# Antibody Fv variants against a DUF1476 domain-containing protein

The target was a DUF1476 domain-containing protein from Methylobacteriaceae.

Target sequence: MTTTFDERERAAERRFVQEEEARFHARNRRNRLLATWACERMRLTGTAAEGYVMSFAEGAVVTNDETLIARLQSDLKAAGIEATVDRLRTEMTRCAALAQAERRVEVALDQGTFV

Starting Fv, with heavy and light chains each numbered sequentially: VH: EVQLVESGGGLVQPGGSLRLSCAASGFTFSYYPMNWVRQAPGKGLEWVGEIENKILNYTTHYAESVKGRFTISRDDSKNSLYLQMNSLKTEDTAVYYCARMVIELLDNDLLSYGLDPWGQGTTVTVSS VL: DIVMTQTPLSLSVTPGQPASISCKSSQSLVDKNGNKLLNWVLQKPGQSPQRLIYEVSKRDSGVPDRFSGSGSGTDFTLKISRVEAEDVGVYYCMQNVKGITFGQGTKLEIK

All structures and binding changes were computed, not measured.

## Heavy Y32Q, E52R, I103V and L106N

Introducing heavy Y32Q, E52R, I103V and L106N sharply decreased predicted affinity relative to the starting design, and no reliable pose emerged. Originally, heavy Y32 contacted target G80 and E82, heavy I103 packed against target I81, and the heavy L106 backbone hydrogen-bonded to target R87. Reversing the charge of heavy E52, the salt-bridge partner of target R43, may have caused repulsion, but its effect was not isolated.

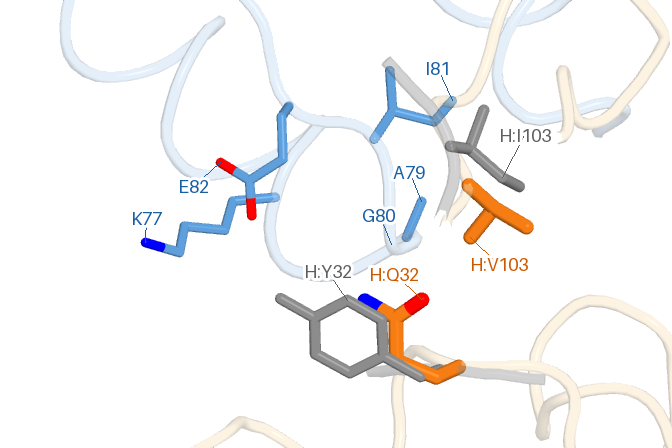
Heavy I103V and Y32Q overlaid on the earlier pose near target K77 and A79–E82, with old side chains gray, new ones orange and target residues blue. Only one of the repeated predictions is pictured each time, with dashes for its possible hydrogen bonds; only those that persist from model to model count as bonds in the text.

## Light N33L

In this model, light N33L appeared to leave the Fv better at binding. The asparagine had no stable contact, whereas leucine packed against target E40, plausibly using the nonpolar stem of that side chain. Although heavy D109 stopped packing against target R87, this variant became the current lead.

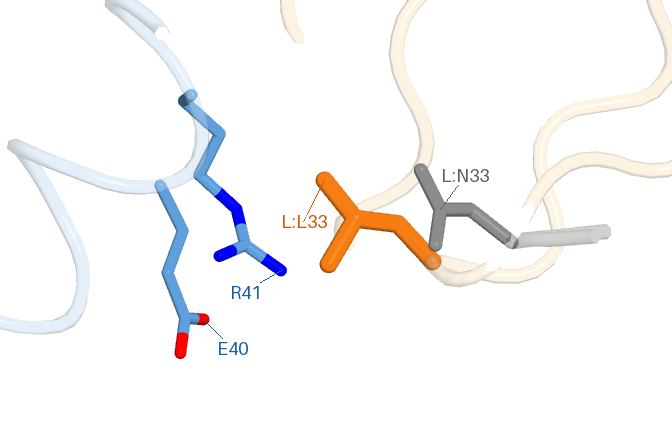
Light N33L beside target E40 and R41.

## Heavy Y31E and D109L

With heavy Y31E and D109L, predicted association deteriorated greatly. Heavy Y31 had rested against target K77 and A78, while heavy D109 formed a salt bridge with target R87 near the like-charged E91. The variant could not be placed reliably, so the cost of each mutation remained unclear.

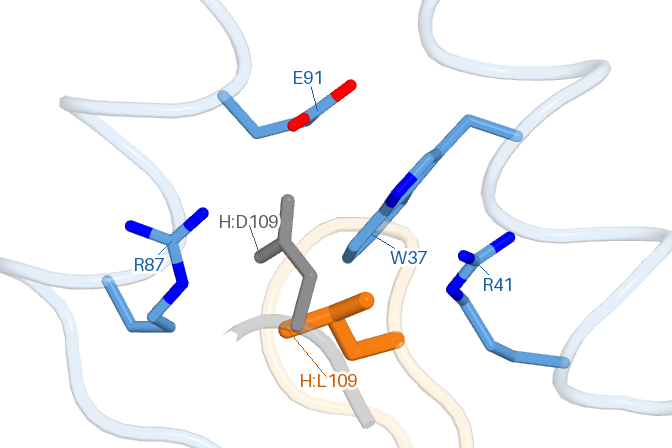
Heavy D109L overlaid on the earlier pose near target W37, R41, R87 and E91.

## Heavy Y31W and L105F

For heavy Y31W with L105F, computed affinity fell far below the current lead. Heavy L105 had nestled against target W37, A83 and R87, and heavy positions 31 and 105 made backbone hydrogen bonds to target G80 and E82, respectively. Larger rings might have crowded either site, although the new pose was uncertain.

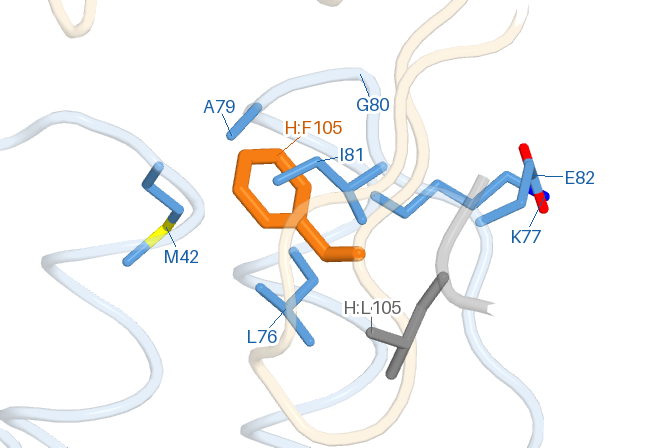
Heavy L105F overlaid on the earlier pose with target M42, L76, K77 and A79–E82.

## Heavy I103H

Introducing heavy I103H greatly decreased predicted affinity and left no dependable complex. Isoleucine had packed against target I81 while its backbone bonded to target E82. A flat, polar imidazole probably suited this aliphatic contact poorly.

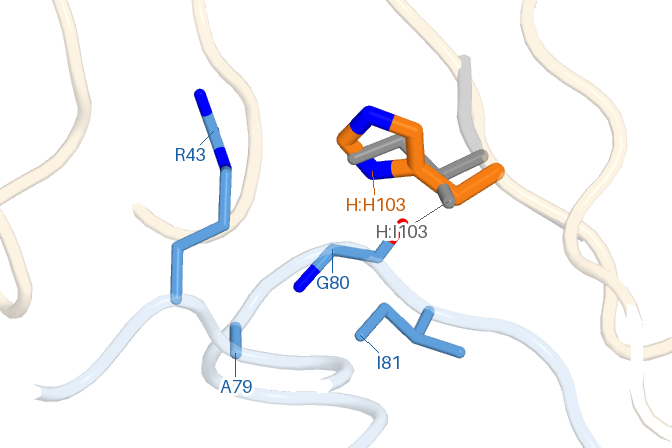
Heavy I103H with target R43, A79, G80 and I81.

## Heavy L56W

In this model, heavy L56W appeared to leave the Fv much worse at binding. Tryptophan kept leucine's packing against target R43, and added both packing against target M42 and a hydrogen bond to its backbone. These extra contacts did not explain the loss.

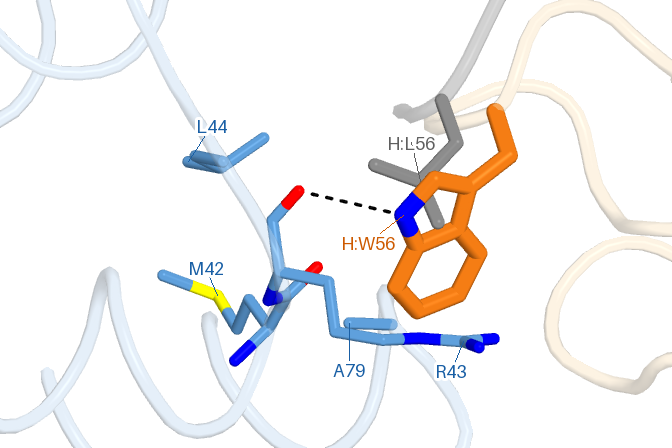
Heavy L56W with target M42, R43, L44 and A79.

## Heavy Y31N, E52R, I55V and L110K

With heavy Y31N, E52R, I55V and L110K, modelled association deteriorated severely, and the pose was unresolved. Heavy I55 had contacted target L44 and A79, while heavy L110 had no consistent partner. Losing the aromatic ring beside target K77 or placing positive charge near target R43 could have contributed.

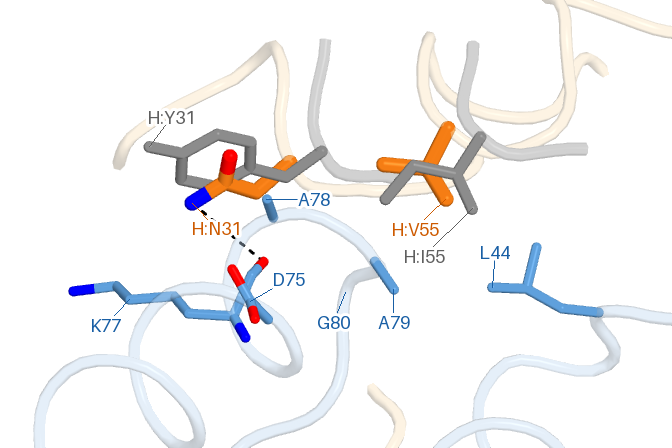
Heavy Y31N and I55V with target L44, D75 and K77–G80.

## Heavy L105Y

For heavy L105Y, predicted affinity dropped far below the current lead, with no trustworthy pose. This single mutation suggested that the site formed by target W37, A83 and R87 accommodated branched leucine better than a long, hydroxyl-bearing ring.

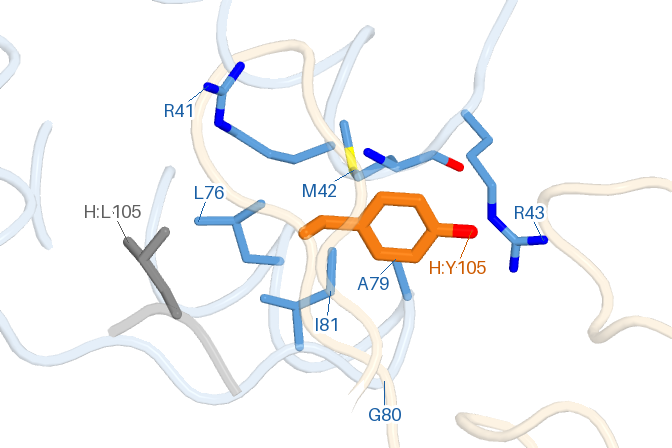
Heavy L105Y overlaid on the earlier pose with target R41–R43, L76 and A79–I81.

## Heavy E104N

Introducing heavy E104N sharply decreased computed affinity and left the binding mode uncertain. Glutamate had only grazed target E82, so direct contacts did not explain the result. The mutation may have disturbed the CDR-H3 loop, where both neighboring residues bonded to the target backbone.

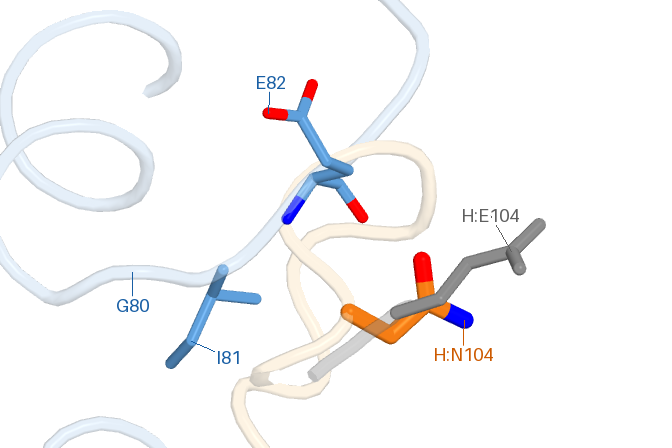
Heavy E104N overlaid on the earlier pose near target G80, I81 and E82.

## Heavy I55V and L110R

In this model, heavy I55V with L110R appeared to make the Fv much better at binding, and both entered the current lead. Valine preserved the packing against target L44 and A79, while arginine, like the leucine it replaced, made no lasting contact. Heavy N53 lost its hydrogen bond to the target A79 backbone. The contacts did not account for the gain, and neither mutation could be credited alone.

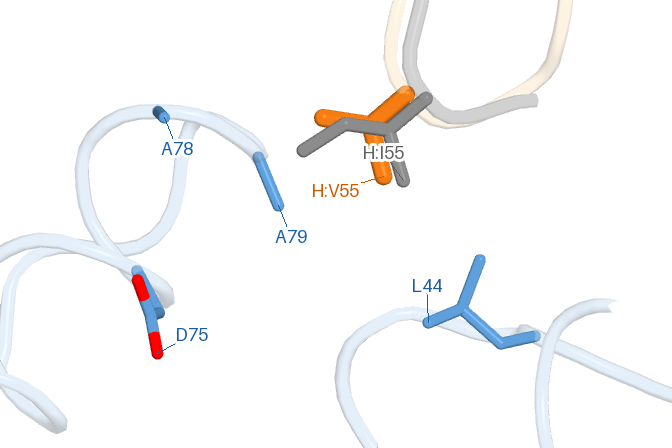
Heavy I55V with target L44, D75, A78 and A79.

## Heavy E52W and E104Y

With heavy E52W and E104Y, predicted association deteriorated greatly. Bulky aromatics replaced two glutamates, the first paired with target R43 and the second brushing target E82. Crowding or lost negative charge was plausible, but there was no reliable structure to distinguish them.

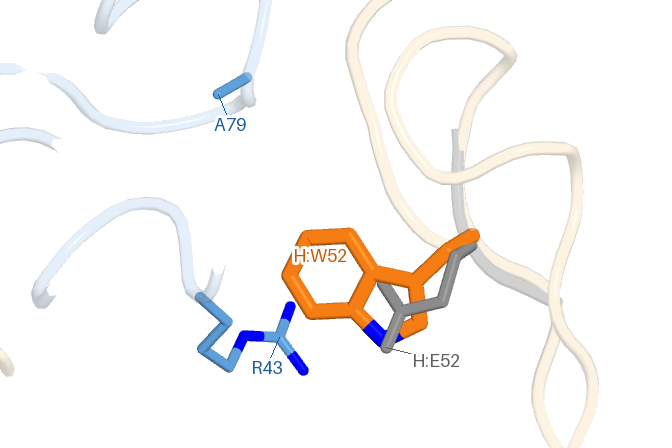
Heavy E52W overlaid on the earlier pose near target R43 and A79.

## Heavy E52D, L105P, L111F and Y113N

For heavy E52D, L105P, L111F and Y113N, computed affinity fell far below the current lead, without a credible pose. Heavy E52, L111 and, marginally, Y113 had contacted the target R41/R43 patch. Proline lacks an amide hydrogen and restricts the backbone, so it may have disrupted pairing with target E82, although four mutations obscured the cause.

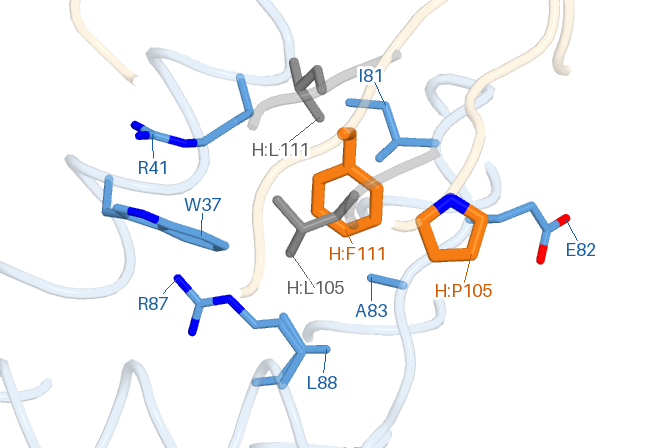
Heavy L105P and L111F overlaid on the earlier pose near target W37, R41, I81–A83, R87 and L88.

## Heavy I103V

Introducing heavy I103V left predicted affinity essentially unchanged. Valine retained the packing against target I81 and the backbone bond to target E82, suggesting that a smaller branched side chain sufficed. The current lead kept isoleucine.

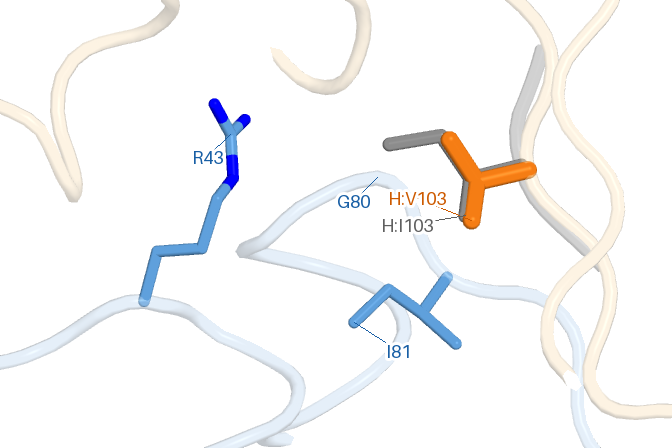
Heavy I103V with target R43, G80 and I81.

## Heavy Y31E and L56V

In this model, heavy Y31E with L56V appeared to leave the Fv worse at binding. Glutamate gained a salt bridge to target K77 and kept the backbone bond to target G80, but lost packing against target A78. Valine still contacted target R43. Reduced nonpolar surface may have outweighed the salt bridge and the contacts gained by heavy N53 and E104.

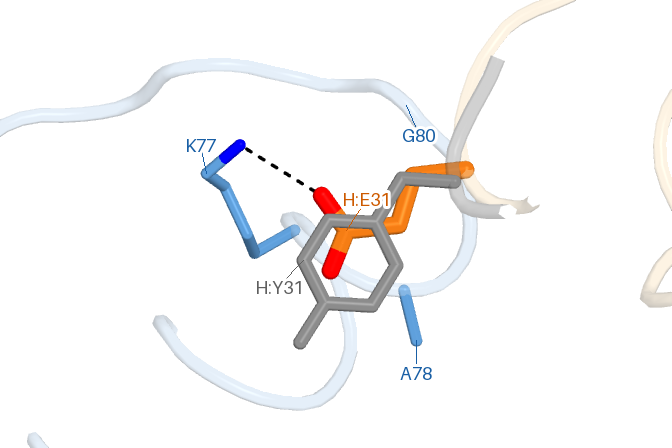
Heavy Y31E with target K77, A78 and G80.

## Heavy P33Y, E52L, N53S and D109G

With heavy P33Y, E52L, N53S and D109G, predicted association improved, and all four joined the current lead. Tyrosine brushed target R43 and A79, where proline had made no stable contact, and heavy Y32 gained packing against target G80. However, the salt bridges to target R43 and R87 disappeared, as did the heavy N53 bond to the target A78 backbone and the heavy V55 contact with target L44. Burying fewer polar groups may have lowered the cost of shedding water, but the contacts alone did not explain the gain.

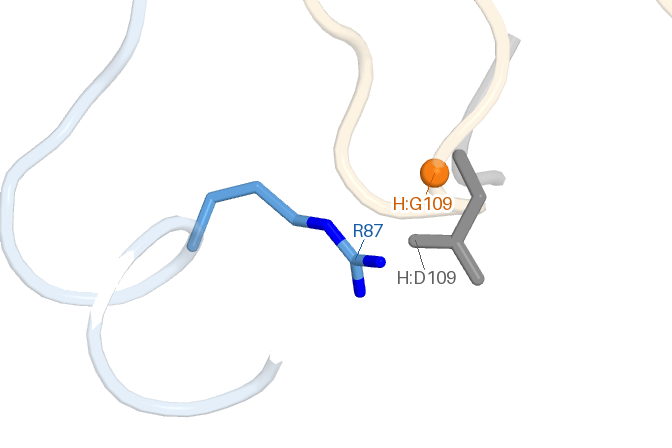
Heavy D109G beside target R87.

## Heavy Y31H, Y33K, L56Y and L105D

For heavy Y31H, Y33K, L56Y and L105D, modelled affinity dropped far below the current lead, and the pose was indeterminate. Aspartate replaced the leucine lying against target W37 and A83, while lysine brought like charge to a position near target R43. Either could have hurt, as could altered packing at heavy 31 and 56.

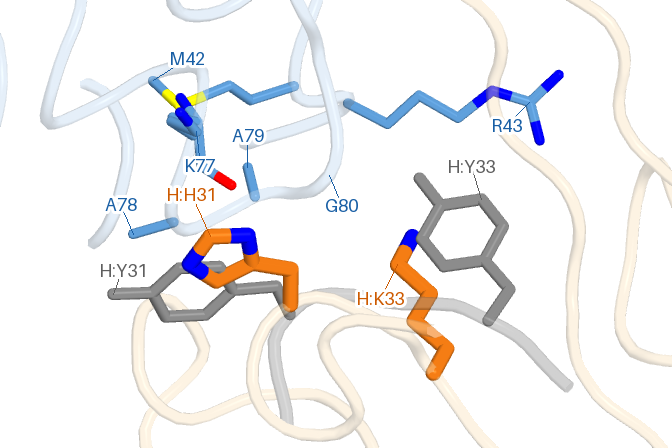
Heavy Y31H and Y33K with target M42, R43 and K77–G80.

## Heavy L111D and light L33D

Introducing heavy L111D and light L33D decreased predicted affinity. Heavy D111 exchanged packing against target R41 for a salt bridge, while light D33 lost contact with target E40 and R41. Several CDR-H3 contacts also shifted. Despite its charges, this patch seemed to prefer nonpolar partners, although the two mutations were not separated.

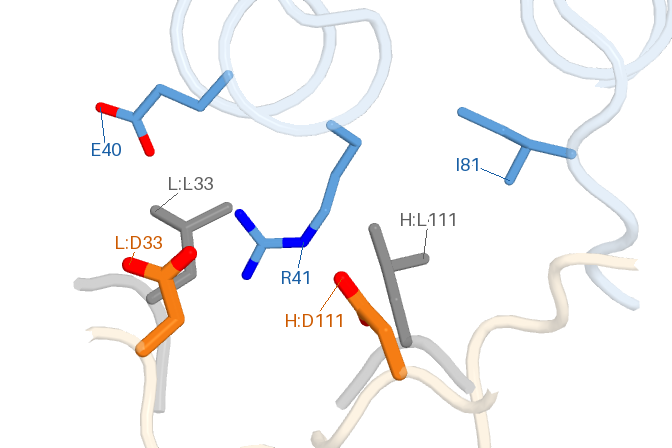
Heavy L111D and light L33D with target E40, R41 and I81.

## Final design and target preferences

The best design carried light N33L and heavy P33Y, E52L, N53S, I55V, D109G and L110R. It had a confidently modelled interface and was predicted to bind far better than the start.

Final sequence: VH: EVQLVESGGGLVQPGGSLRLSCAASGFTFSYYYMNWVRQAPGKGLEWVGEILSKVLNYTTHYAESVKGRFTISRDDSKNSLYLQMNSLKTEDTAVYYCARMVIELLDNGRLSYGLDPWGQGTTVTVSS VL: DIVMTQTPLSLSVTPGQPASISCKSSQSLVDKLGNKLLNWVLQKPGQSPQRLIYEVSKRDSGVPDRFSGSGSGTDFTLKISRVEAEDVGVYYCMQNVKGITFGQGTKLEIK

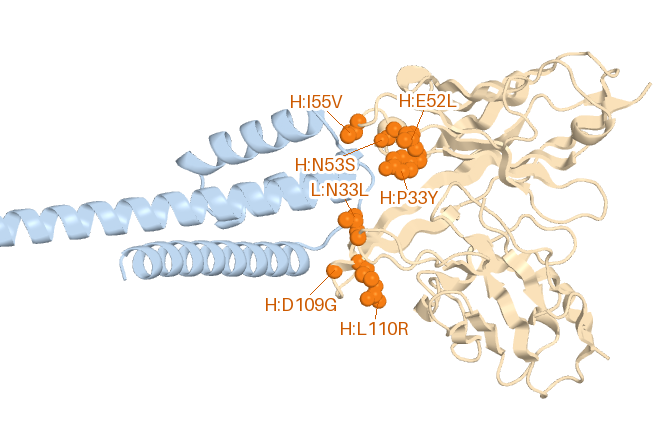
The final complex, with the target pale blue, the Fv pale orange and side chains differing from the start as orange spheres.

The predictions favored backbone pairing with the target G80–E82 loop through heavy Y31, I103 and L105, surrounded by nonpolar packing. Heavy 103 accepted isoleucine or valine against target I81, and heavy 105 did best as leucine against target W37, A83 and R87. Tyrosines at heavy 31 and 32 covered target K77, A78 and G80, and the heavy D107 backbone bonded to target R87. Modest aliphatic side chains completed the interface: heavy V55 on target A79, heavy L56 on target R43, heavy L111 on target R41, and light L33 on target E40 and R41.

The predictions disfavored heavy L56W, I103H, E104N and L105Y individually, as well as combinations that traded packing for charge at heavy 31, heavy 111 or light 33. Salt bridges from heavy 52 and 109 were dispensable in the final combination, so the model appeared to favor well-fitted packing over pairing every target charge.